Editing a Minibinder Against FlgN, Round by Round

The target is the FlgN protein from Verrucomicrobiota.

Target sequence: MDPAKTEAILREHVRLCSDLHELFIEEGQMMRSSGAPPTEEFLEKKKGFVTVLDKGLELLRKINESGEPVPRGLEPLVKECRDKIMKLMIVDRENERLLLKNSLPPKMKEAYAKVAPGQVARAYGKFAK

Starting binder sequence: MIEEISEEEILEEFEERKKAIRKMLRKKIPKKTKKKLEKILKTVTFQGPLRIRILKLFKALSKLFKSP

Modelled complex:
Amino acid sequence: MDPAKTEAILREHVRLCSDLHELFIEEGQMMRSSGAPPTEEFLEKKKGFVTVLDKGLELLRKINESGEPVPRGLEPLVKECRDKIMKLMIVDRENERLLLKNSLPPKMKEAYAKVAPGQVARAYGKFAK
Amino acid sequence: MIEEISEEEILEEFEERKKAIRKMLRKKIPKKTKKKLEKILKTVTFQGPLRIRILKLFKALSKLFKSP
Repeated sequence: MDPAKTEAILREHVRLCSDLHELFIEEGQMMRSSGAPPTEEFLEKKKGFVTVLDKGLELLRKINESGEPVPRGLEPLVKECRDKIMKLMIVDRENERLLLKNSLPPKMKEAYAKVAPGQVARAYGKFAK
Repeated sequence: MIEEISEEEILEEFEERKKAIRKMLRKKIPKKTKKKLEKILKTVTFQGPLRIRILKLFKALSKLFKSP
């Protein structure tokens, strides 16, 4: 694959990861201020990223399948993407906690917690043992 | 950390959470509570597919500089 095309793809992935990070921050702020789950309008916004992510994955698959090494000068872009994904995953886990603890009626929180202790407990490590 | 998260574990957790919410929705509950649970179910339903793709993206990015 043309190195210039590979660079353009990776720069678009940096933007994608940044947009997702901001989206998840916005989701958390919305839930904190409303005390309720995200709006239907916001969920439609999230749904739009599913298609974008599928296209982004296809492009990375093509780069990997080309058999040509990715230029080492582009490694900082990949690192930036991975760093932003790590950050947005932390926000996403906090948003799940907010959804479950602040939005469910107390009676329902008990029933839900018994069935699915979840990634939130694992992420914070306090339920590991 | 993120590399240790299994896609299958994520799918299983989301399916279990959806199942638990659907079980609550089959019970006789106030309309206000039912509407709230329906919103939560919809939110959780989008969480799973999105999180899986984000994890796949992370793994795909991690492969770009590995030996062939």

The structures and outcomes below are all computed, not measured; each verdict on binding is a prediction drawn from a modelled interface.

The first round made three edits to the starting design: E to D at position 13, F to Y at position 46 and F to L at position 65. On the binder's first helix, E13 lay against target G118 and hydrogen-bonded to the backbone of Q119. On the second helix, F46 covered target L43 and K47, while F65 sat among V70, R72, E75 and V78. In this model, the three edits together appeared to leave the binder no better or worse at binding the target, so the starting design stayed the current lead. D13 kept contact with Q119 but lost the hydrogen bond, Y46 added one to target E44, and L65 shifted toward K79 and R82. Small losses and gains may have offset each other.

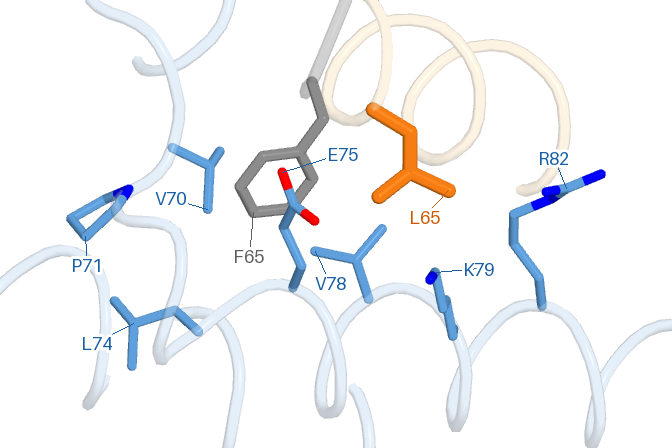
F to L at position 65, with target residues V70, E75, V78 and R82; the old side chain is gray, the new one orange and the target's residues blue. The close-ups each come from a single predicted structure, whose polar contacts are dashed; only those that persist from model to model count as bonds in the text.

The second round combined E to A at position 9, A to V at position 20 and I to L at position 29. E9, on the first helix, formed a salt bridge with target R122. A20, on the same helix, only grazed V115, and I29, in the loop between the helices, had slight contact with M108. Binding-wise, the triple variant was predicted to be unchanged, and the lead stood. A9 rested on Q119 without the salt bridge, V20 reached Y112 as well as V115, and L29 behaved like I29. The larger nonpolar side chain at position 20 may have made up for the lost charge pair, though the edits were not separated.

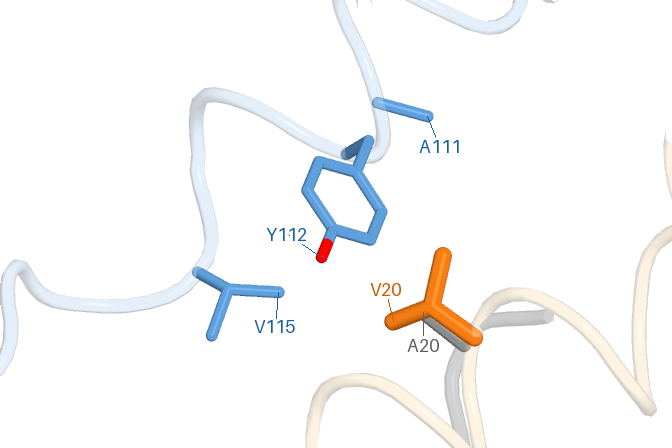
A to V at position 20, with target residues A111, Y112 and V115.

The third round tested F to Y at position 65 alone. In the lead, F65 sat near the end of the second helix against target V70, R72, E75 and V78. The predicted outcome, with the current lead as the point of comparison, was a wash, and F65 was kept. Y65 held on to V70, E75 and V78, touched P71, and hydrogen-bonded to the backbone of P71 and E75. Tyrosine keeps phenylalanine's aromatic ring, which probably explains why the swap was tolerated; the added hydrogen bonds brought no predicted benefit.

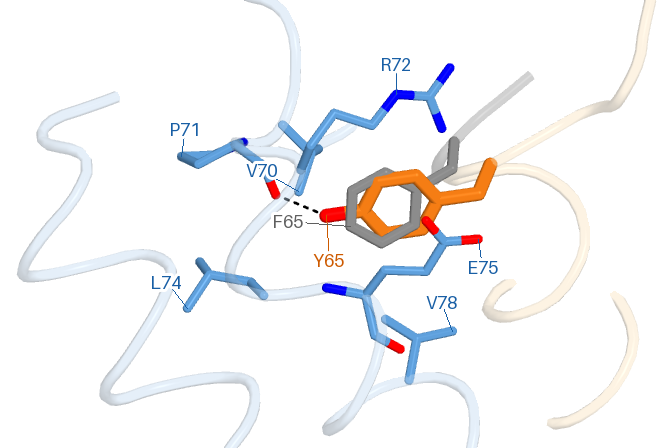
F to Y at position 65, with target residues V70, P71, E75 and V78.

The fourth round brought together E to Y at position 3, R to I at position 53 and L to R at position 57. E3, in the binder's leading loop, formed a salt bridge with target R82. R53, on the second helix, lay along V50, L53, D54 and L57 and formed a salt bridge with D54. L57, one turn further on, nestled against target L57, L60 and I85. With all three edits in place, the complex was predicted to be less stable, and none was carried forward. Y3 moved to A123, I53 lost the charge pair with D54, and R57 turned to H13, L53 and G56, giving up L60 and I85. Placing a charge where a nonpolar side chain had met nonpolar neighbors is a plausible cause, but the edits were not tested apart.

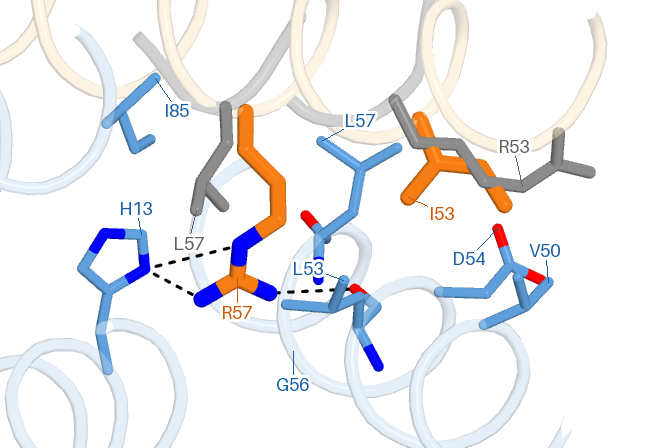
R to I at position 53 and L to R at position 57, with target residues H13, L53, D54, L57 and I85.

The fifth round changed L to I at position 64, near the end of the second helix, where L64 touched target I63 and V70. Now, when it came to this edit, predicted binding stayed where it was, and L64 remained. I64 kept both neighbors and added V78, while its own backbone formed a hydrogen bond to target N64. Leucine and isoleucine are similar in size and equally nonpolar, which fits the result.

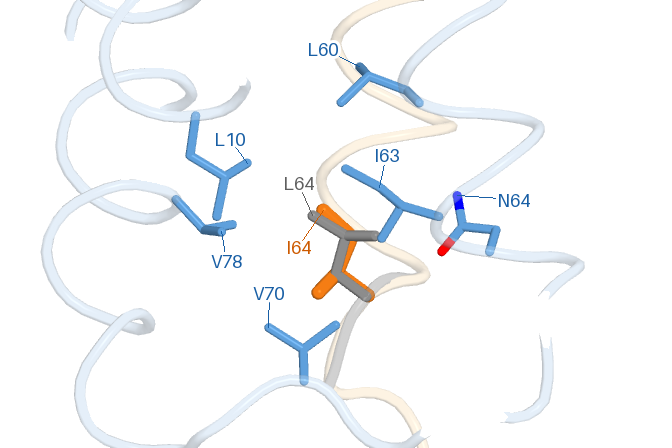
L to I at position 64, with target residues I63, N64, V70 and V78.

The sixth round changed K to A at position 36, at the start of the second helix, where K36 made only light contact with target S103. With this edit made, the binder was predicted to bind the target equally well, and the lead did not change. A36 touched S103 just as lightly. The lysine had formed no salt bridge, so its charge was probably contributing little.

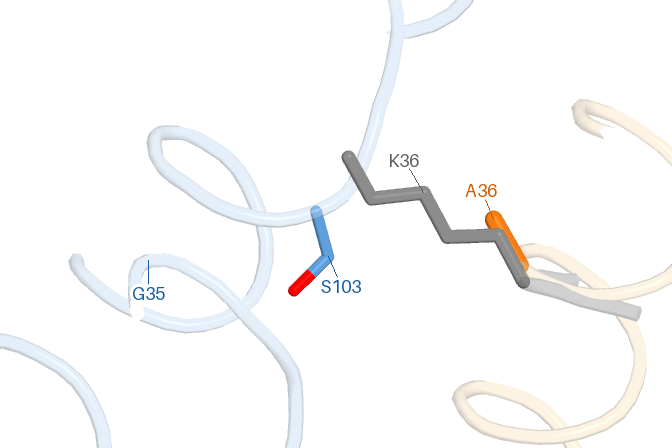
K to A at position 36, with target residues G35 and S103.

The seventh round combined R to K at position 17, F to I at position 46 and F to Y at position 65. R17, on the first helix, formed a salt bridge with target E96 and lay against Y112. F46 covered L43 and K47, and F65 held its place among V70, R72, E75 and V78. In this model, the combination appeared to leave the binder better at binding the target, so K17, I46 and Y65 all entered the current lead. K17 kept the salt bridge and touched V115 as well as Y112; I46 met L43, K46 and K47; Y65 now leaned on V78 and R82. Tyrosine at position 65 had made no predicted difference alone, so the gain may lie with K17, I46 or the combination, but the contacts do not settle which.

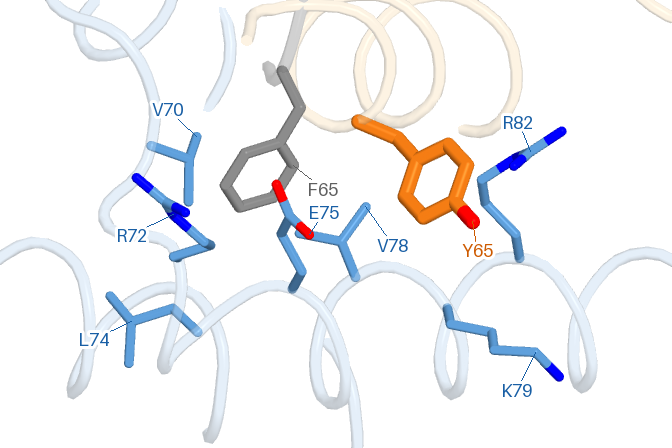
F to Y at position 65, with target residues V70, E75, V78 and R82.

The eighth round changed K to R at position 56, on the second helix, where K56 lay against target L57. Binding-wise, the variant was predicted to be unchanged, and K56 stayed. R56 kept the same neighbor. Both side chains are long and positively charged, so a neutral result is unsurprising.

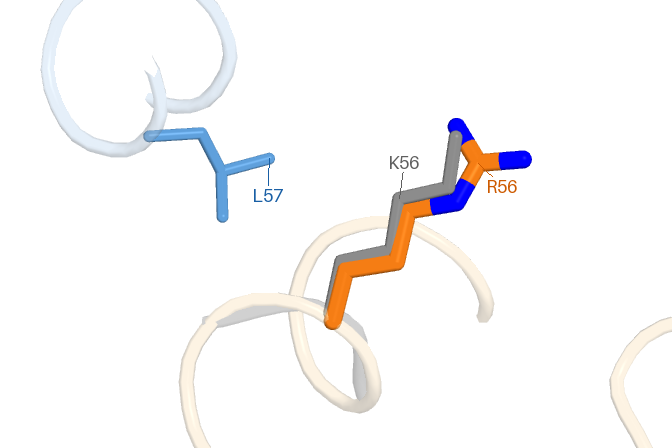
K to R at position 56, with target residue L57.

The ninth round joined K to R at position 17, I to T at position 29 and K to F at position 56. K17 paired with target E96 and touched Y112 and V115, I29 had slight contact with M108, and K56 lay against L57. The predicted outcome, with the current lead as the point of comparison, was a loss, and all three edits were dropped. Yet R17, T29 and F56 kept their predecessors' target contacts. The visible loss was elsewhere, in the salt bridge between binder E3 and target R82. The contacts at the edited positions do not explain the result.

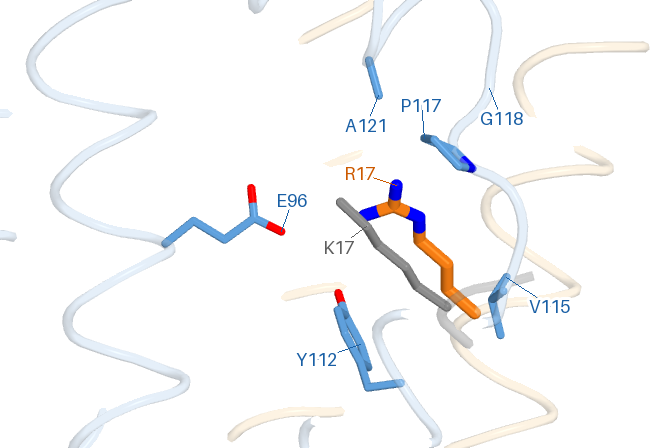
K to R at position 17, with target residues E96, Y112 and V115.

The tenth round combined E to L at position 13, R to F at position 53 and F to I at position 58. E13 lightly touched the target stretch from V115 to G118. R53 spanned V50, L53, D54 and L57 with its salt bridge to D54, and F58, also on the second helix, filled a space beside R82, I85 and M86. With these edits, the complex was predicted to be far less stable, and the lead was kept. L13 moved to V120, F53 kept its neighbors but not the salt bridge, and I58 kept I85, gained F127 and lost R82 and M86. The missing charge pair and the smaller side chain at position 58 may both have contributed, though their shares are unknown.

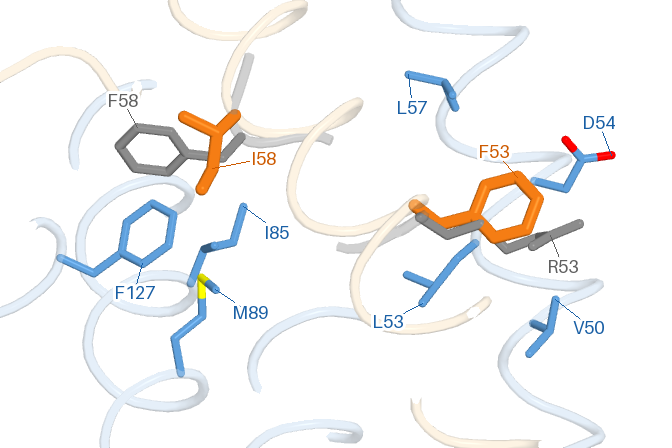
R to F at position 53 and F to I at position 58, with target residues V50, D54, L57, I85 and F127.

The eleventh round changed only R to Y at position 51, in the middle of the second helix, where R51 formed salt bridges with target D92 and E96. Now, when it came to this edit, predicted binding got better, and Y51 joined the lead. Y51 gave up both acidic partners and settled against M89, V120, A123 and Y124, with hydrogen bonds to the backbone of V120 and Y124. An aromatic side chain with a polar hydroxyl seems to suit this mix of nonpolar surface and exposed backbone better than arginine's charge did.

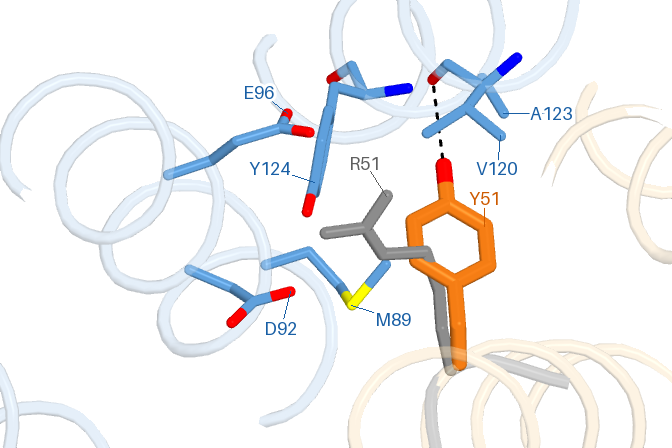
R to Y at position 51, with target residues M89, D92, E96, V120, A123 and Y124.

The twelfth round changed L to K at position 55, on the second helix, where L55 rested on target F127. With this edit made, the binder was predicted to bind the target worse, and L55 was retained. K55 had only faint contact with F127, and binder I2 and I5 lost their hold on K126. A charged side chain is probably a poor match for the aromatic F127 where leucine had offered a nonpolar one.

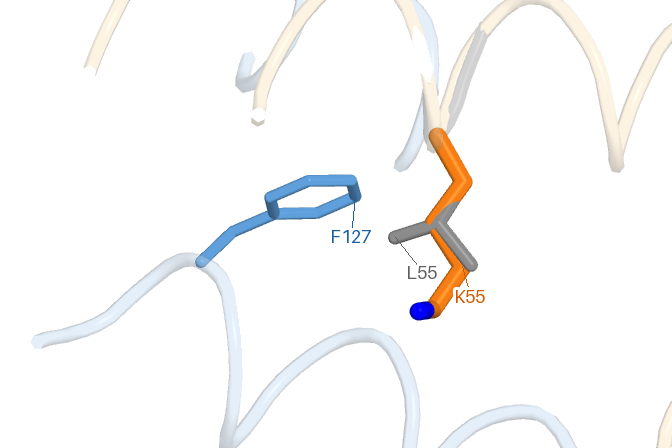
L to K at position 55, with target residue F127.

The thirteenth round changed Y to F at position 65. In the current lead, Y65 touched target V70, E75 and V78 and hydrogen-bonded to the backbone of P71 and E75. In this model, the edit appeared to leave the binder no better or worse at binding the target, and Y65 stayed. F65 lost the hydrogen bonds but kept the nonpolar neighbors and met R72. The shared aromatic ring probably matters more here than the hydroxyl.

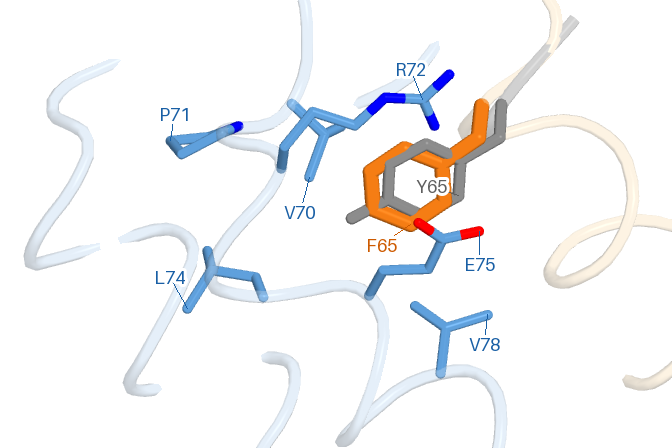
Y to F at position 65, with target residues V70, P71, R72, E75 and V78.

The fourteenth round changed L to I at position 50, on the second helix, where L50 lay against target K46, F49 and V50. Binding-wise, the variant was predicted to be unchanged, and L50 remained. I50 kept those neighbors and also reached F24 and L53, while binder I2 and I5 lost contact with K126. Similar size and polarity probably made the swap easy to absorb.

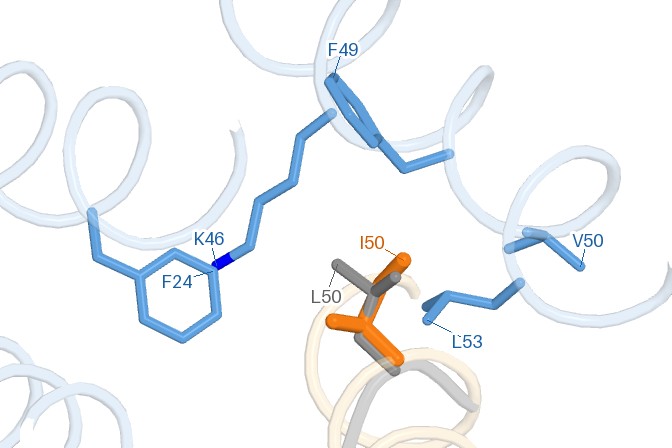
L to I at position 50, with target residues F24, K46, F49, V50 and L53.

The fifteenth round joined I to P at position 2, L to Y at position 57 and L to Y at position 61. I2, in the leading loop, touched target K126 and F127. L57 sat against L57, L60 and I85, and L61, also on the second helix, against L60, V78, C81 and R82. The predicted outcome, with the current lead as the point of comparison, was a large loss, and nothing was carried forward. P2 had no steady partner on the target. Y57 and Y61 both reached H13, and each formed hydrogen bonds, but Y61 lost V78. Bulkier, more polar tyrosines may fit poorly in this leucine-lined region, despite the contacts they gained.

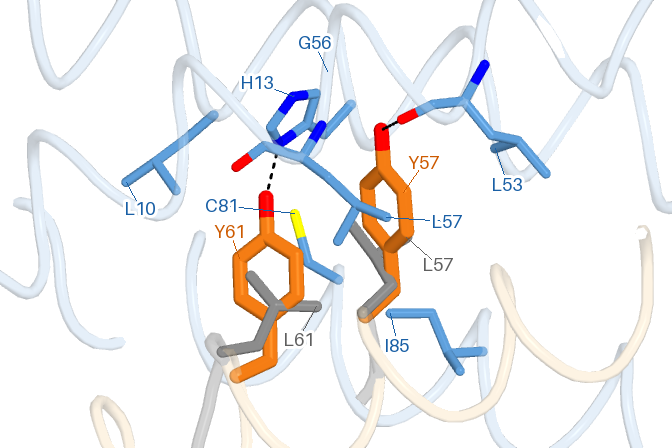
L to Y at positions 57 and 61, with target residues L10, H13, L53, C81 and I85.

The sixteenth round combined Q to A at position 47, I to L at position 54 and L to Y at position 57, all on the second helix. Q47 hydrogen-bonded to target Y124, I54 sat among F24, L88 and M89, and L57 held its place against L57, L60 and I85. With these edits, the complex was predicted to be less stable, and the lead stood. A47 lost the hydrogen bond, L54 kept its neighbors and added I85, and Y57 again reached H13, with hydrogen bonds there and to the backbone of L53 and L57. The lost polar contact at position 47 and the larger, more polar residue at 57 are both possible causes.

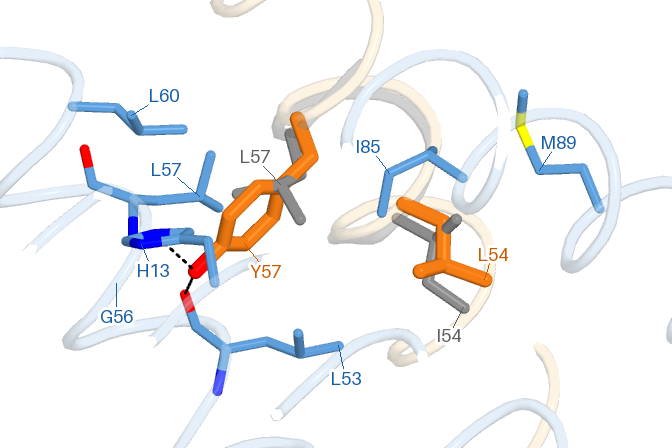
I to L at position 54 and L to Y at position 57, with target residues H13, L53, L57, I85 and M89.

The seventeenth round joined I to P at position 2, F to Y at position 58 and L to I at position 64. I2 touched target K126 and F127, F58 met R82, I85, M86 and F127, and L64 lay against I63 and V70. Now, when it came to this combination, predicted binding stayed where it was, and the lead was unchanged. P2 found M89, Y58 kept R82, I85 and M86 and gained a hydrogen bond to R82, and I64 added V78. Keeping an aromatic ring at 58 and a nonpolar side chain at 64 probably helped preserve the interface.

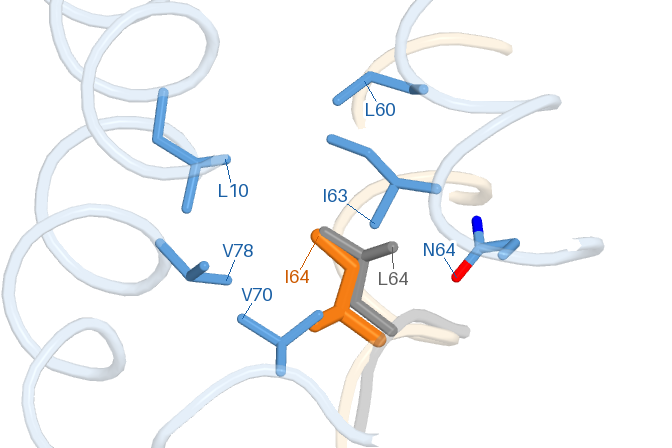
L to I at position 64, with target residues I63, N64, V70 and V78.

The best design overall was therefore the lead set in the eleventh round. It carries K17, I46, Y51 and Y65 in place of the starting R17, F46, R51 and F65, and is predicted to bind far better than the starting design.

Final binder sequence: MIEEISEEEILEEFEEKKKAIRKMLRKKIPKKTKKKLEKILKTVTIQGPLYIRILKLFKALSKLYKSP

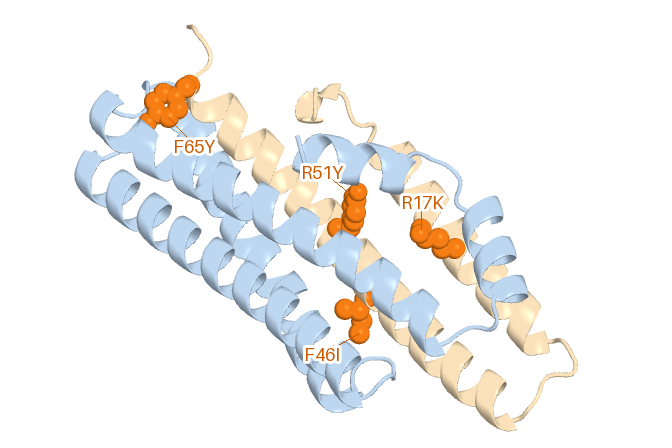
The whole final complex, with the target pale blue, the binder pale orange and the side chains that differ from the start shown as orange spheres.

What the predictions favor is a second helix that presents mostly nonpolar side chains to FlgN, with polar groups at selected places. The clearest lessons come from single edits. Position 51 favors tyrosine over arginine, beside target M89, V120, A123 and Y124. Position 55 favors leucine over lysine, against F127. Positions 50 and 64 accept either leucine or isoleucine, and position 65 accepts phenylalanine or tyrosine, so extra hydrogen bonds there should not be counted on for a gain.

Other lessons are less certain because edits came together. Leucine at position 57 looks worth keeping against target L57, L60 and I85: every set that replaced it, with arginine or tyrosine, was predicted to do worse. Arginine at 53, paired with D54, also looks valuable, since both sets that removed it lost ground. Position 58 seems to want an aromatic residue; tyrosine was tolerated within a set, while isoleucine appeared in one that fared much worse. Lysine at 17 and isoleucine at 46 arrived with a predicted gain, but neither was isolated.

The main things to avoid are a charge facing F127 and, more tentatively, charged or bulkier polar replacements at position 57. Not every salt bridge needs protecting: giving up those from position 51 to D92 and E96 accompanied a predicted improvement. What a new side chain meets in place of the old one matters more than whether it simply gains a contact.